Design review: a nanobody against a Campylobacter glutamine amidotransferase domain-containing protein

The target is a glutamine amidotransferase domain-containing protein from Campylobacter, and the binder is a nanobody of 122 residues. Residues are numbered sequentially along each chain, not by an antibody scheme.

Target sequence: MKVGVISKLIKSSYGETMQAIDLRFCPILEQNGFKTNLLIYGKTPNLKELDAVIISGGNDLNSLISNDINAARDEFETIVLNECLKLNLPILGICKGAQSLANILGAKFKKIDNHVGVHEILWRNGKKFEVNSYHNWAIEYNLNGEILATSSDNTVEAFINNDKKIIGAMWHFEREETLSAASKEIFKIFKELK
Starting binder sequence: QVQLVESGGGSVQAGGSLRLSCAASGSTDSIDAMGWYRQAPGKQRELVAAIADAGFANYADFVKGRFTISRDNAKNTVYLQMNSLKPEDTAVYYCKALSLSTSGGGRLEGYWGQGTQVTVSS

Predicted complex (target, then binder):
Amino acid sequence: MKVGVISKLIKSSYGETMQAIDLRFCPILEQNGFKTNLLIYGKTPNLKELDAVIISGGNDLNSLISNDINAARDEFETIVLNECLKLNLPILGICKGAQSLANILGAKFKKIDNHVGVHEILWRNGKKFEVNSYHNWAIEYNLNGEILATSSDNTVEAFINNDKKIIGAMWHFEREETLSAASKEIFKIFKELK
Amino acid sequence: QVQLVESGGGSVQAGGSLRLSCAASGSTDSIDAMGWYRQAPGKQRELVAAIADAGFANYADFVKGRFTISRDNAKNTVYLQMNSLKPEDTAVYYCKALSLSTSGGGRLEGYWGQGTQVTVSS
């Protein structure tokens, strides 16, 4: 399954804007049946040659924390995601990427303090899992989609919209020592959106 | 080749409202998103709001629900409704259109309007 990957943006100590992605992100995806292609900011991707797009974590929504880096990431995401919706390409968002997709689905966000590090999530079938995440902004229930998982404070941890072929997860699969059952389930559902 | 014509700028007292318009013409079928940027004297141009052709919108944090971006597909026009205006909103507001060029490849194409002045007095 060929996937385009949207990386995060960073500033170097000299003020240079750079693309960055956790070194574990793409190898884990490739071990799980994806062929990864990093998308280049400022370059037109050939989305018609892809089966789907995955949005990495990092950065913040520019609506929550405005700066030039967050605006640049949101701008690139807006263009790519607009084309994905037109082409009916599946989209998976991780952490900040999930927040971007939740925004498309009309979600609101609230600031939280307790979702840094390992915490428990509850799947819609009642199963519990432990995940690792670093986010200060939770997705509220008011999104146009189905909730797949919540945390103990009733915030959204995973969601899907089948009509738009959108799935989001607020945890980082790339930080797991062994890929969790929750992350495997996300990948399974994402492949079924194809 | 996209042309952008902005209108609706002007002067208003704090707490007032303005509605900006940006009409696009030319090769508009290639536009993926349109948006508004602003530039105050001595500052860098900053994103205010953007809306994708598919209808979803993004806002800067300083908007805080005061501005709403919308589009009229039939007129190829985007609007910025600005309410509860503050003196710090004083700037030149620029319309921008973005496209993934299918014929050119390689570089994202951005088109800018000439800008419209918004002045908010205390």

Both the structures and the binding outcomes described here were computed from predicted interfaces; nothing was measured. Whether any of these designs really binds is unknown.

The site combines target helices, including Ala71 to Ile79 and Leu81 to Lys86, with loops around Gly42 to Pro45 and Asn62 to Ser66. It offers greasy patches at Ile79, Leu81 and Ile104, polar groups such as Asn82 and Asn103, and charges at Glu75, Glu83 and Lys86. In the starting model, binder CDR2 lay over the second helix, with Phe56 buried against Thr78, Leu81, Asn82, Leu85 and Ile104. In CDR3, Lys96 formed a salt bridge with target Glu75, while Leu98, Leu100 and Leu108 covered Ile79 and the Thr44 loop. Each round below was built on the best design so far, called the parent.

Round one made a single CDR2 substitution, p.Ala54Leu. With p.Ala54Leu, the hold of the binder on the target was predicted to tighten, and the substitution was carried forward. Ala54 had offered only a backbone hydrogen bond to target Asn82. Leu54 kept that bond and added side-chain contact with Asn82, Leu85 and Lys86. The larger nonpolar side chain probably helped by covering more of the helix.

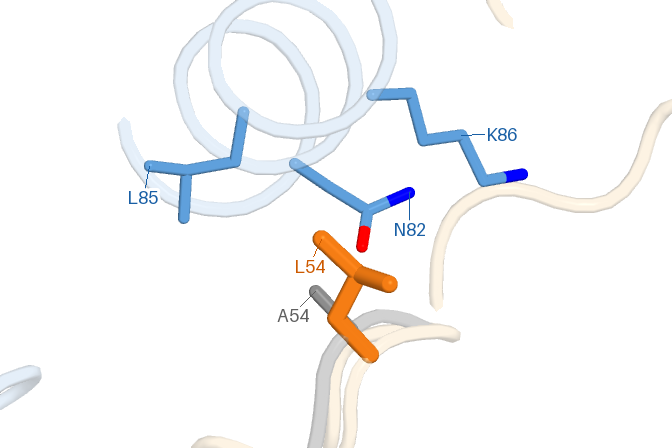
Binder p.Ala54Leu near target Asn82, Leu85 and Lys86, with the old side chain gray, the new one orange and the target's residues blue. Dashes in these pictures mark polar contacts in a single prediction; the description keeps to bonds found in a majority of the models.

Round two combined p.Leu54Tyr in CDR2 with p.Lys96Gln and p.Gly104Thr in CDR3. This triple-substituted form of the binder was predicted to grip the target far less tightly, so the parent stayed. In the parent, Leu54 covered the helix, Lys96 paired with target Glu75, and Gly104 sat at the edge of the Thr44 loop. The model gave no reliable placement for the variant, so its new contacts cannot be read. Glutamine has no charge to pair with Glu75, which may have contributed, but the three changes were not separated.

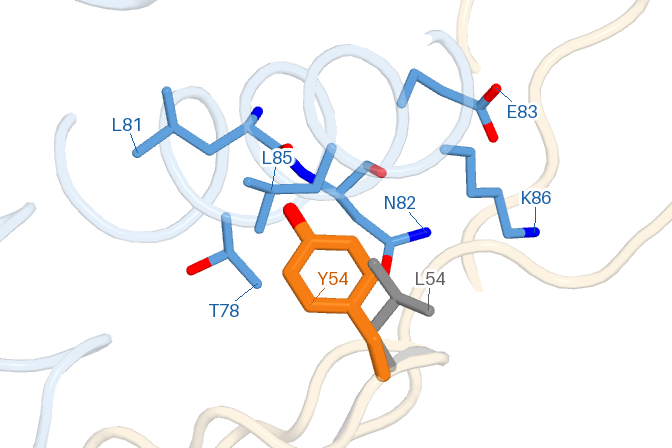
Binder p.Leu54Tyr, with the variant laid onto the parent's pose, near target Thr78, Leu81, Asn82, Glu83, Leu85 and Lys86.

Round three brought p.Tyr59Phe in CDR2 together with p.Thr102Lys, p.Gly105Tyr and p.Gly106Arg in CDR3. For this variant, predicted affinity decreased relative to the running best, and the parent was kept. Phe59 retained the backbone pairing with target Ser63, and Lys102, like Thr102, made no steady contact. Tyr105 gained contact with Lys43, Thr44 and Pro45 but lost its backbone pairing with Thr44; Arg106 gained a salt bridge with Glu83. Asp32, itself unaltered, lost contact with Ile79 and a side-chain hydrogen bond to Asn82. Those losses may have outweighed the gains.

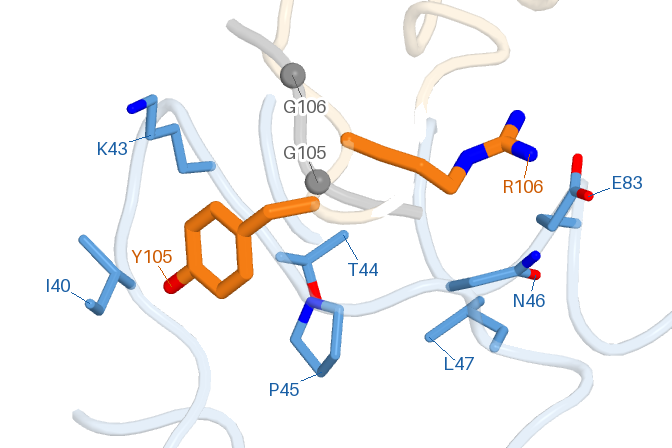
Binder p.Gly106Arg and p.Gly105Tyr near target Ile40, Lys43, Thr44, Pro45, Asn46, Leu47 and Glu83.

Round four joined p.Asn58Trp in CDR2 to p.Ser101Asn, p.Gly104Ala and p.Gly106Ser in CDR3. With these four, the hold of the binder on the target was predicted to loosen greatly, and none was carried forward. Asn58 had made side-chain hydrogen bonds to target Thr78 and Asn103; Trp58 lay against Asp74 and Glu75 instead. Position 101 still only grazed Thr44, Ala104 lost its slight contact, and Ser106 kept one of two backbone bonds to Thr44. Trading a compact polar side chain for a bulky aromatic one is a plausible cost, though not an isolated one.

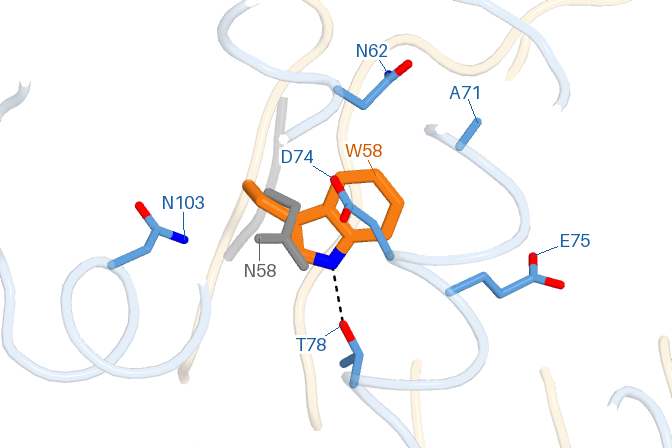
Binder p.Asn58Trp near target Asn62, Ala71, Asp74, Glu75, Thr78 and Asn103.

Round five made p.Asp32Thr in CDR1, p.Ala52Thr in CDR2 and p.Gly105Lys in CDR3. The triple-substituted form was predicted to grip the target about as tightly as the parent, which remained in place. Asp32 had bonded to target Asn82 but sat close to the like-charged Glu83. Thr32 kept contact with Ile79 and hydrogen-bonded to Glu83, while Thr52 added a bond to Asn82. Against that, Lys105 lost the backbone pairing with Thr44, Leu54 lost its bond to Asn82, and Phe56 lost contact with Thr78 and Leu81. Gains and losses may simply have offset each other.

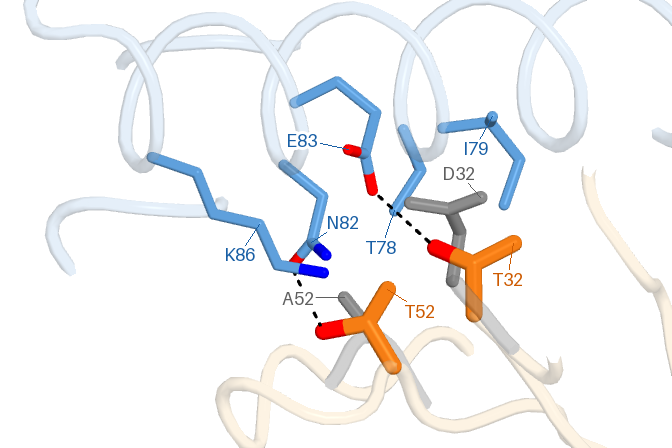
Binder p.Asp32Thr and p.Ala52Thr near target Thr78, Ile79, Asn82, Glu83 and Lys86.

Round six tried p.Ala57His in CDR2 with p.Ser103Asn, p.Gly106Trp and p.Arg107Asn in CDR3. For this variant, affinity was predicted to decrease relative to the running best, and the parent stood. His57 preserved the backbone hydrogen bond to target Asn103, and position 103 made only marginal contact before and after. Trp106 reached Phe76 and Ile79 but gave up both backbone bonds to Thr44; Gly105 lost its pairing there too, and Asn107 lost Arg107's light touch on the loop. The bulky tryptophan may have displaced the CDR3 backbone from this loop.

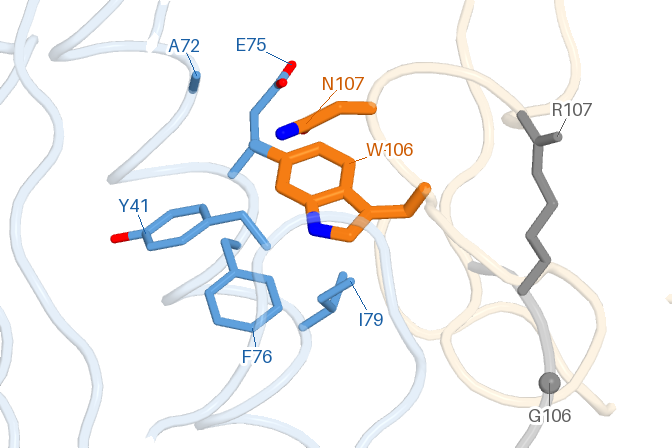
Binder p.Gly106Trp and p.Arg107Asn, with the old binder laid onto the new pose, near target Tyr41, Ala72, Glu75, Phe76 and Ile79.

Round seven tested p.Ser101Asp in CDR3 by itself. With p.Ser101Asp, the hold of the binder on the target was predicted to be essentially unchanged, and the parent was retained. Serine had barely met target Thr44, and aspartate did no more. A residue at the rim, with so little contact, probably has little influence on this interface.

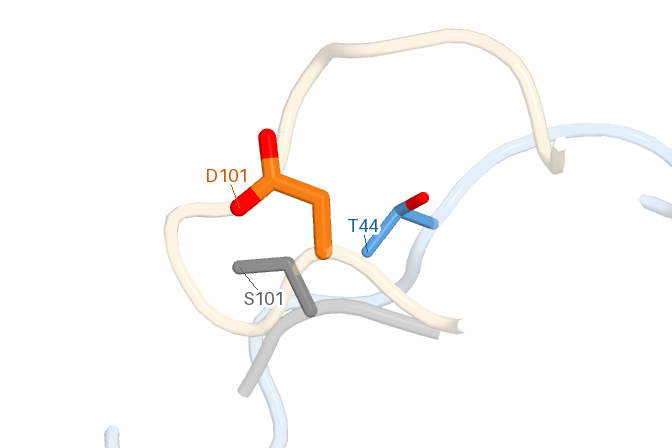
Binder p.Ser101Asp near target Thr44.

Round eight tested p.Gly106Ser, also in CDR3 and also alone. The p.Gly106Ser form of the binder was predicted to grip the target about as tightly, so Gly106 stayed in the parent. Serine gained contact with target Lys43 and kept the backbone-to-backbone bond with Thr44, while the second backbone bond to Thr44 was lost. The small side chain seems to have been tolerated, with one modest gain against one modest loss.

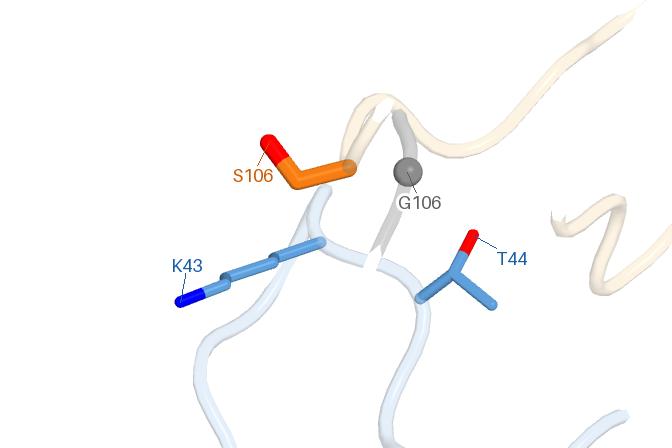
Binder p.Gly106Ser near target Lys43 and Thr44.

Round nine combined p.Asp32Pro in CDR1, p.Asp53Glu in CDR2 and p.Thr102Tyr in CDR3. For this variant, affinity was predicted to increase relative to the running best, and all three substitutions were carried forward. Pro32 gave up Asp32's hydrogen bonds to target Asn82 but still lay against Ile79 and Asn82. Glu53 kept the salt bridge with Lys86 and added bonds to Asn82, despite sitting near like-charged Glu83. Tyr102 only grazed Glu83. Glutamate's longer reach may have helped, but the gain belongs to the set.

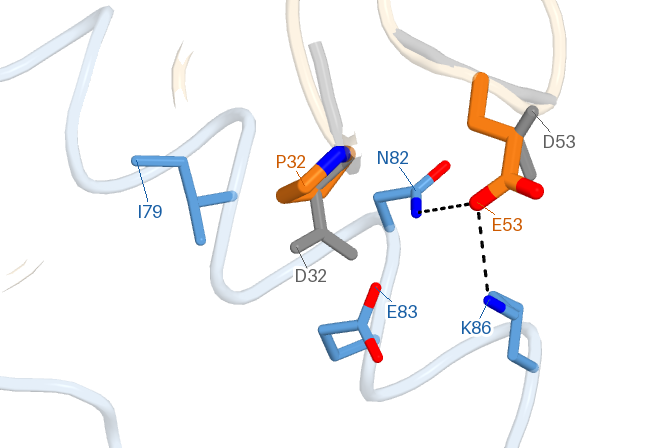
Binder p.Asp32Pro and p.Asp53Glu near target Ile79, Asn82, Glu83 and Lys86.

Round ten placed p.Phe56Met and p.Asn58Asp in CDR2 alongside p.Leu98Thr in CDR3. With this trio, the hold of the binder on the target was predicted to loosen, and the parent was unchanged. Met56 kept most of Phe56's contacts but lost target Thr78. Asp58 lost the hydrogen bonds to Thr78 and Asn103 and came close to Asp74. Thr98 stayed against Ile79 and bonded to Glu75. The like charges at Asp58 and Asp74 offer one likely reason, though the other two changes may have contributed.

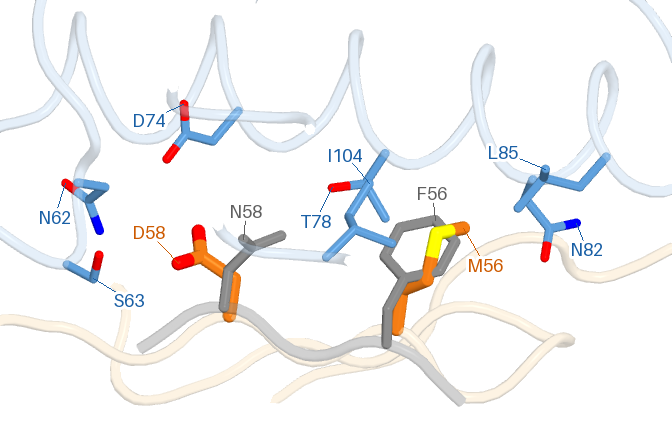
Binder p.Phe56Met and p.Asn58Asp near target Asn62, Ser63, Asp74, Thr78, Asn82, Leu85 and Ile104.

Round eleven made three CDR3 substitutions, p.Lys96Tyr, p.Ser101Glu and p.Gly106Ser. This form of the binder was predicted to grip the target far less tightly, and the parent was kept. No dependable pose emerged, so only the old contacts can be discussed: Lys96's salt bridge with target Glu75, Ser101's faint touch on Thr44 and Gly106's backbone bonds to that same residue. Since p.Gly106Ser alone had been neutral on an earlier parent, suspicion falls more on the other two. Tyrosine cannot replace lysine's positive charge.

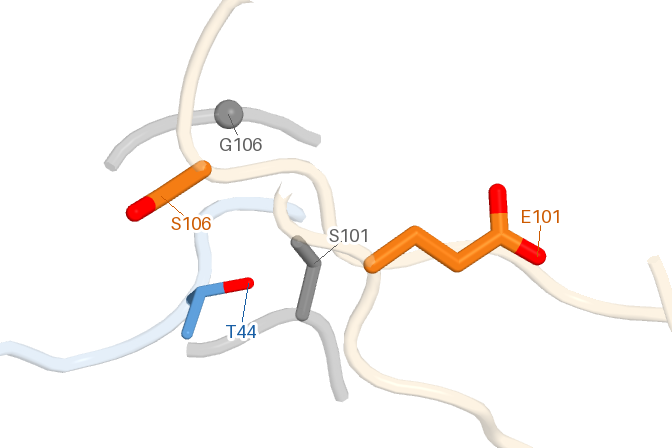
Binder p.Gly106Ser and p.Ser101Glu, with the variant laid onto the parent's pose, near target Thr44.

Round twelve returned to the same CDR3 position with p.Gly106Asp alone. For variant p.Gly106Asp, predicted affinity roughly matched the running best, and glycine stayed in the parent. Aspartate preserved both backbone bonds to target Thr44 and added contact with Lys43. Opposite charges should suit each other here, but any benefit was too small to show, perhaps because the contact is peripheral.

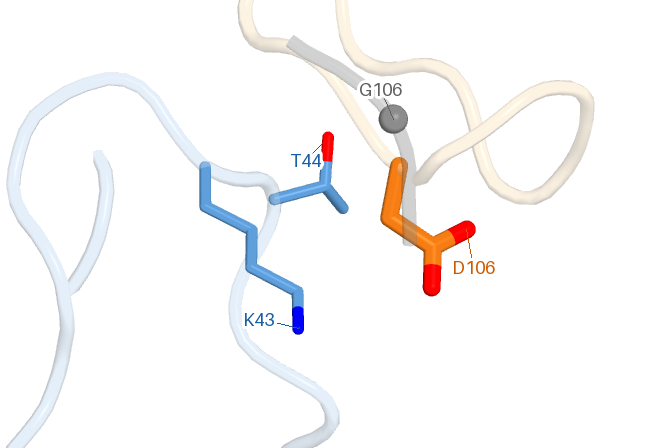
Binder p.Gly106Asp near target Lys43 and Thr44.

Round thirteen changed three greasy positions: p.Phe56Asp in CDR2, with p.Leu100Gln and p.Leu108His in CDR3. With these, the hold of the binder on the target was predicted to loosen greatly, and the parent remained. Phe56's broad contact shrank to target Ile104 alone. Gln100 only skimmed Thr44, Ile79 and Glu83, and His108 lost both its backbone pairing with Gly42 and its contact with Thr44. Placing polar or charged groups where nonpolar ones had been buried is the likely problem, though the share of each is unknown.

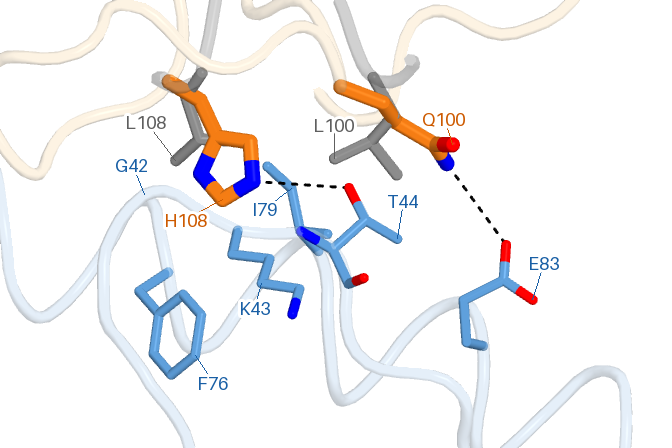
Binder p.Leu108His and p.Leu100Gln, with the old binder laid onto the new pose, near target Gly42, Lys43, Thr44, Phe76, Ile79 and Glu83.

Round fourteen paired p.Ala52His and p.Leu54Ser in CDR2 with p.Leu98Arg in CDR3. This form of the binder was predicted to grip the target far less tightly, and nothing was carried forward. In the parent, Ala52 lay against target Asn82, Leu54 covered Asn82, Leu85 and Lys86, and Leu98 sat on Glu75 and Ile79. The variant had no trustworthy pose. Losing two nonpolar side chains at once may explain much of the drop, but the contacts cannot confirm it.

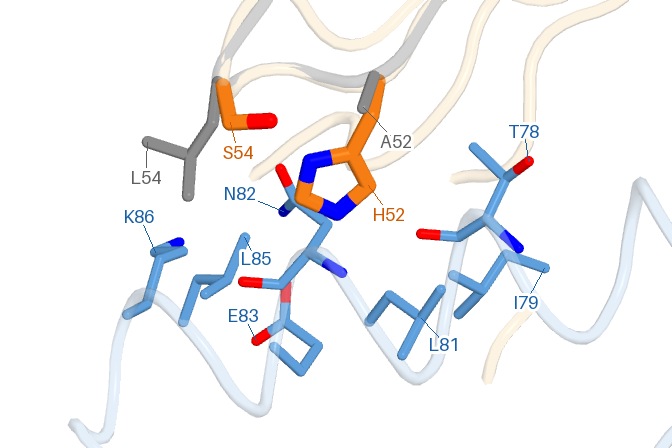
Binder p.Ala52His and p.Leu54Ser, with the variant laid onto the parent's pose, near target Thr78, Ile79, Leu81, Asn82, Glu83, Leu85 and Lys86.

Round fifteen united p.Ser30Asn in CDR1 with p.Leu98Val, p.Ser101Asp and p.Gly106Asp in CDR3. For this variant, affinity was predicted to increase relative to the running best, and all four became part of the parent. Asn30 grazed target Glu83 and Lys86 as serine had. Val98 kept Ile79 but dropped Glu75, Asp101 made no steady contact, and Asp106 added Lys43 while retaining its bonds to Thr44. These small shifts do not clearly explain the gain, and both aspartates had been neutral when tested singly on earlier parents.

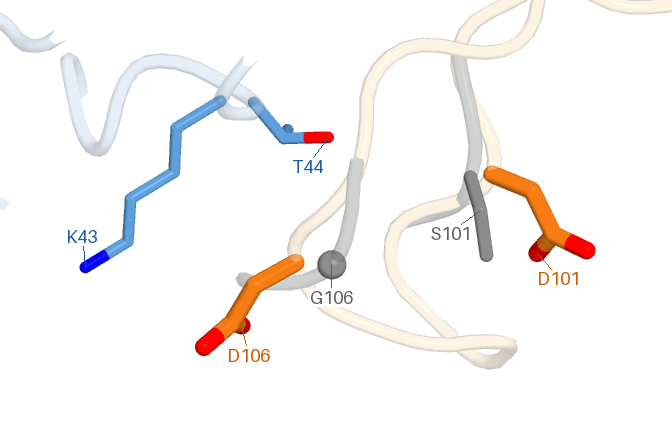
Binder p.Gly106Asp and p.Ser101Asp near target Lys43 and Thr44.

Round sixteen introduced p.Ile51Asn in CDR2 with p.Lys96Asn and p.Leu108Gln in CDR3. With this set, the hold of the binder on the target was predicted to loosen greatly, and the parent was untouched. Ile51 had barely met target Thr78, but Lys96 held Glu75 through a salt bridge, and Leu108 spanned Gly42, Lys43, Thr44, Phe76 and Ile79. The variant's pose was unreliable. Loss of the lysine charge and of leucine's nonpolar surface are both reasonable suspects.

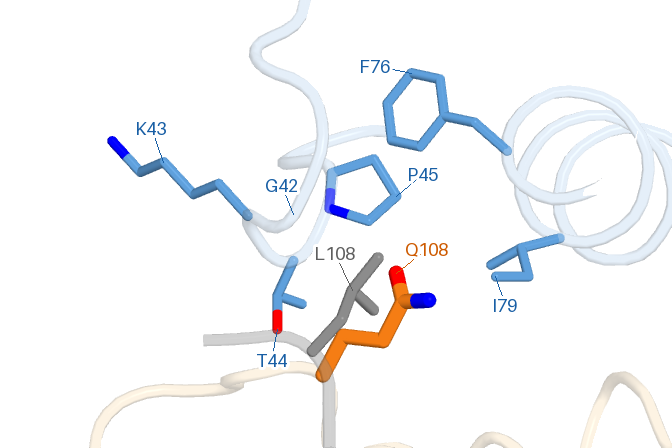
Binder p.Leu108Gln, with the variant laid onto the parent's pose, near target Gly42, Lys43, Thr44, Pro45, Phe76 and Ile79.

Round seventeen combined p.Ala33Leu in CDR1, p.Leu54Ala in CDR2, and p.Gly105Asp and p.Gly110His in CDR3. This form of the binder was predicted to grip the target about as tightly, so the parent stood. Leu33 gained contact with target Glu75, Thr78 and Ile79, whereas Ala54 kept only its backbone bond to Asn82, and Glu53 lost contact with Lys86. Asp105 made no steady contact, and His110 merely brushed Glu75. New nonpolar contact at position 33 may have compensated for what was lost at 54.

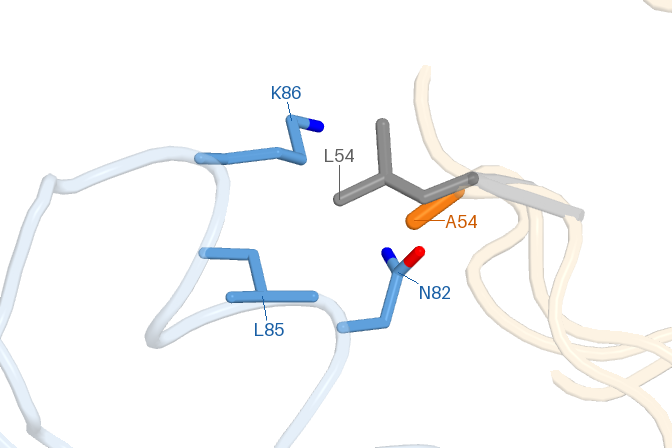
Binder p.Leu54Ala near target Asn82, Leu85 and Lys86.

The best design overall was the one from round fifteen, predicted to bind far better than the starting nanobody. It carries Asn30, Pro32, Glu53, Leu54, Val98, Asp101, Tyr102 and Asp106.

Final binder sequence: QVQLVESGGGSVQAGGSLRLSCAASGSTDNIPAMGWYRQAPGKQRELVAAIAELGFANYADFVKGRFTISRDNAKNTVYLQMNSLKPEDTAVYYCKAVSLDYSGGDRLEGYWGQGTQVTVSS

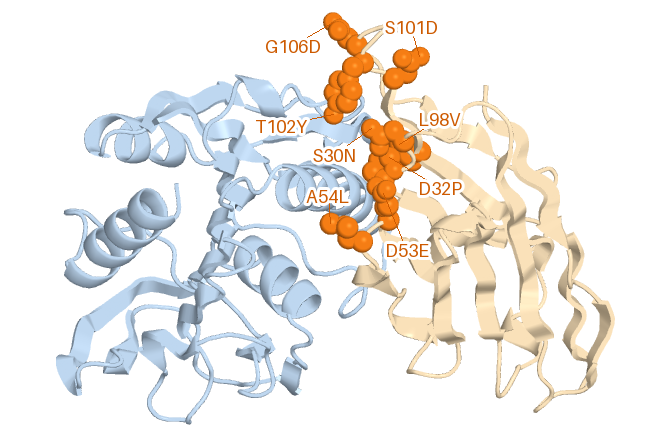
The whole final complex, with the target pale blue, the binder pale orange and the side chains that differ from the start shown as orange spheres.

What the predictions favor is a nonpolar CDR2 set against the target's second helix. Phe56 is the broadest contact, and the rounds that replaced it with methionine or aspartate both fared worse, though always with other changes. Leucine at 54 has the clearest support, having improved on alanine by itself; even so, a later return to alanine was neutral in company. Beside them, Glu53 suits Lys86 and Asn82, and Asn58 suits Thr78 and Asn103. Tryptophan or aspartate at 58 appeared only in losing sets.

In CDR3, the predictions favor a positive charge at 96 facing target Glu75: glutamine, tyrosine and asparagine each coincided with a large loss, never in isolation. Leucines at 100 and 108 also look worth keeping, since their polar replacements appeared only in much weaker combinations. Position 98 seems to want a modest nonpolar side chain such as leucine or valine. At 106, small serine or aspartate was neutral alone, while the sets with arginine or tryptophan did worse. Position 101 tolerated aspartate, and position 32 accepted threonine or proline within sets. The main things to avoid are polar groups in the greasy contacts, loss of the charge at 96, and new negative charge near target Asp74.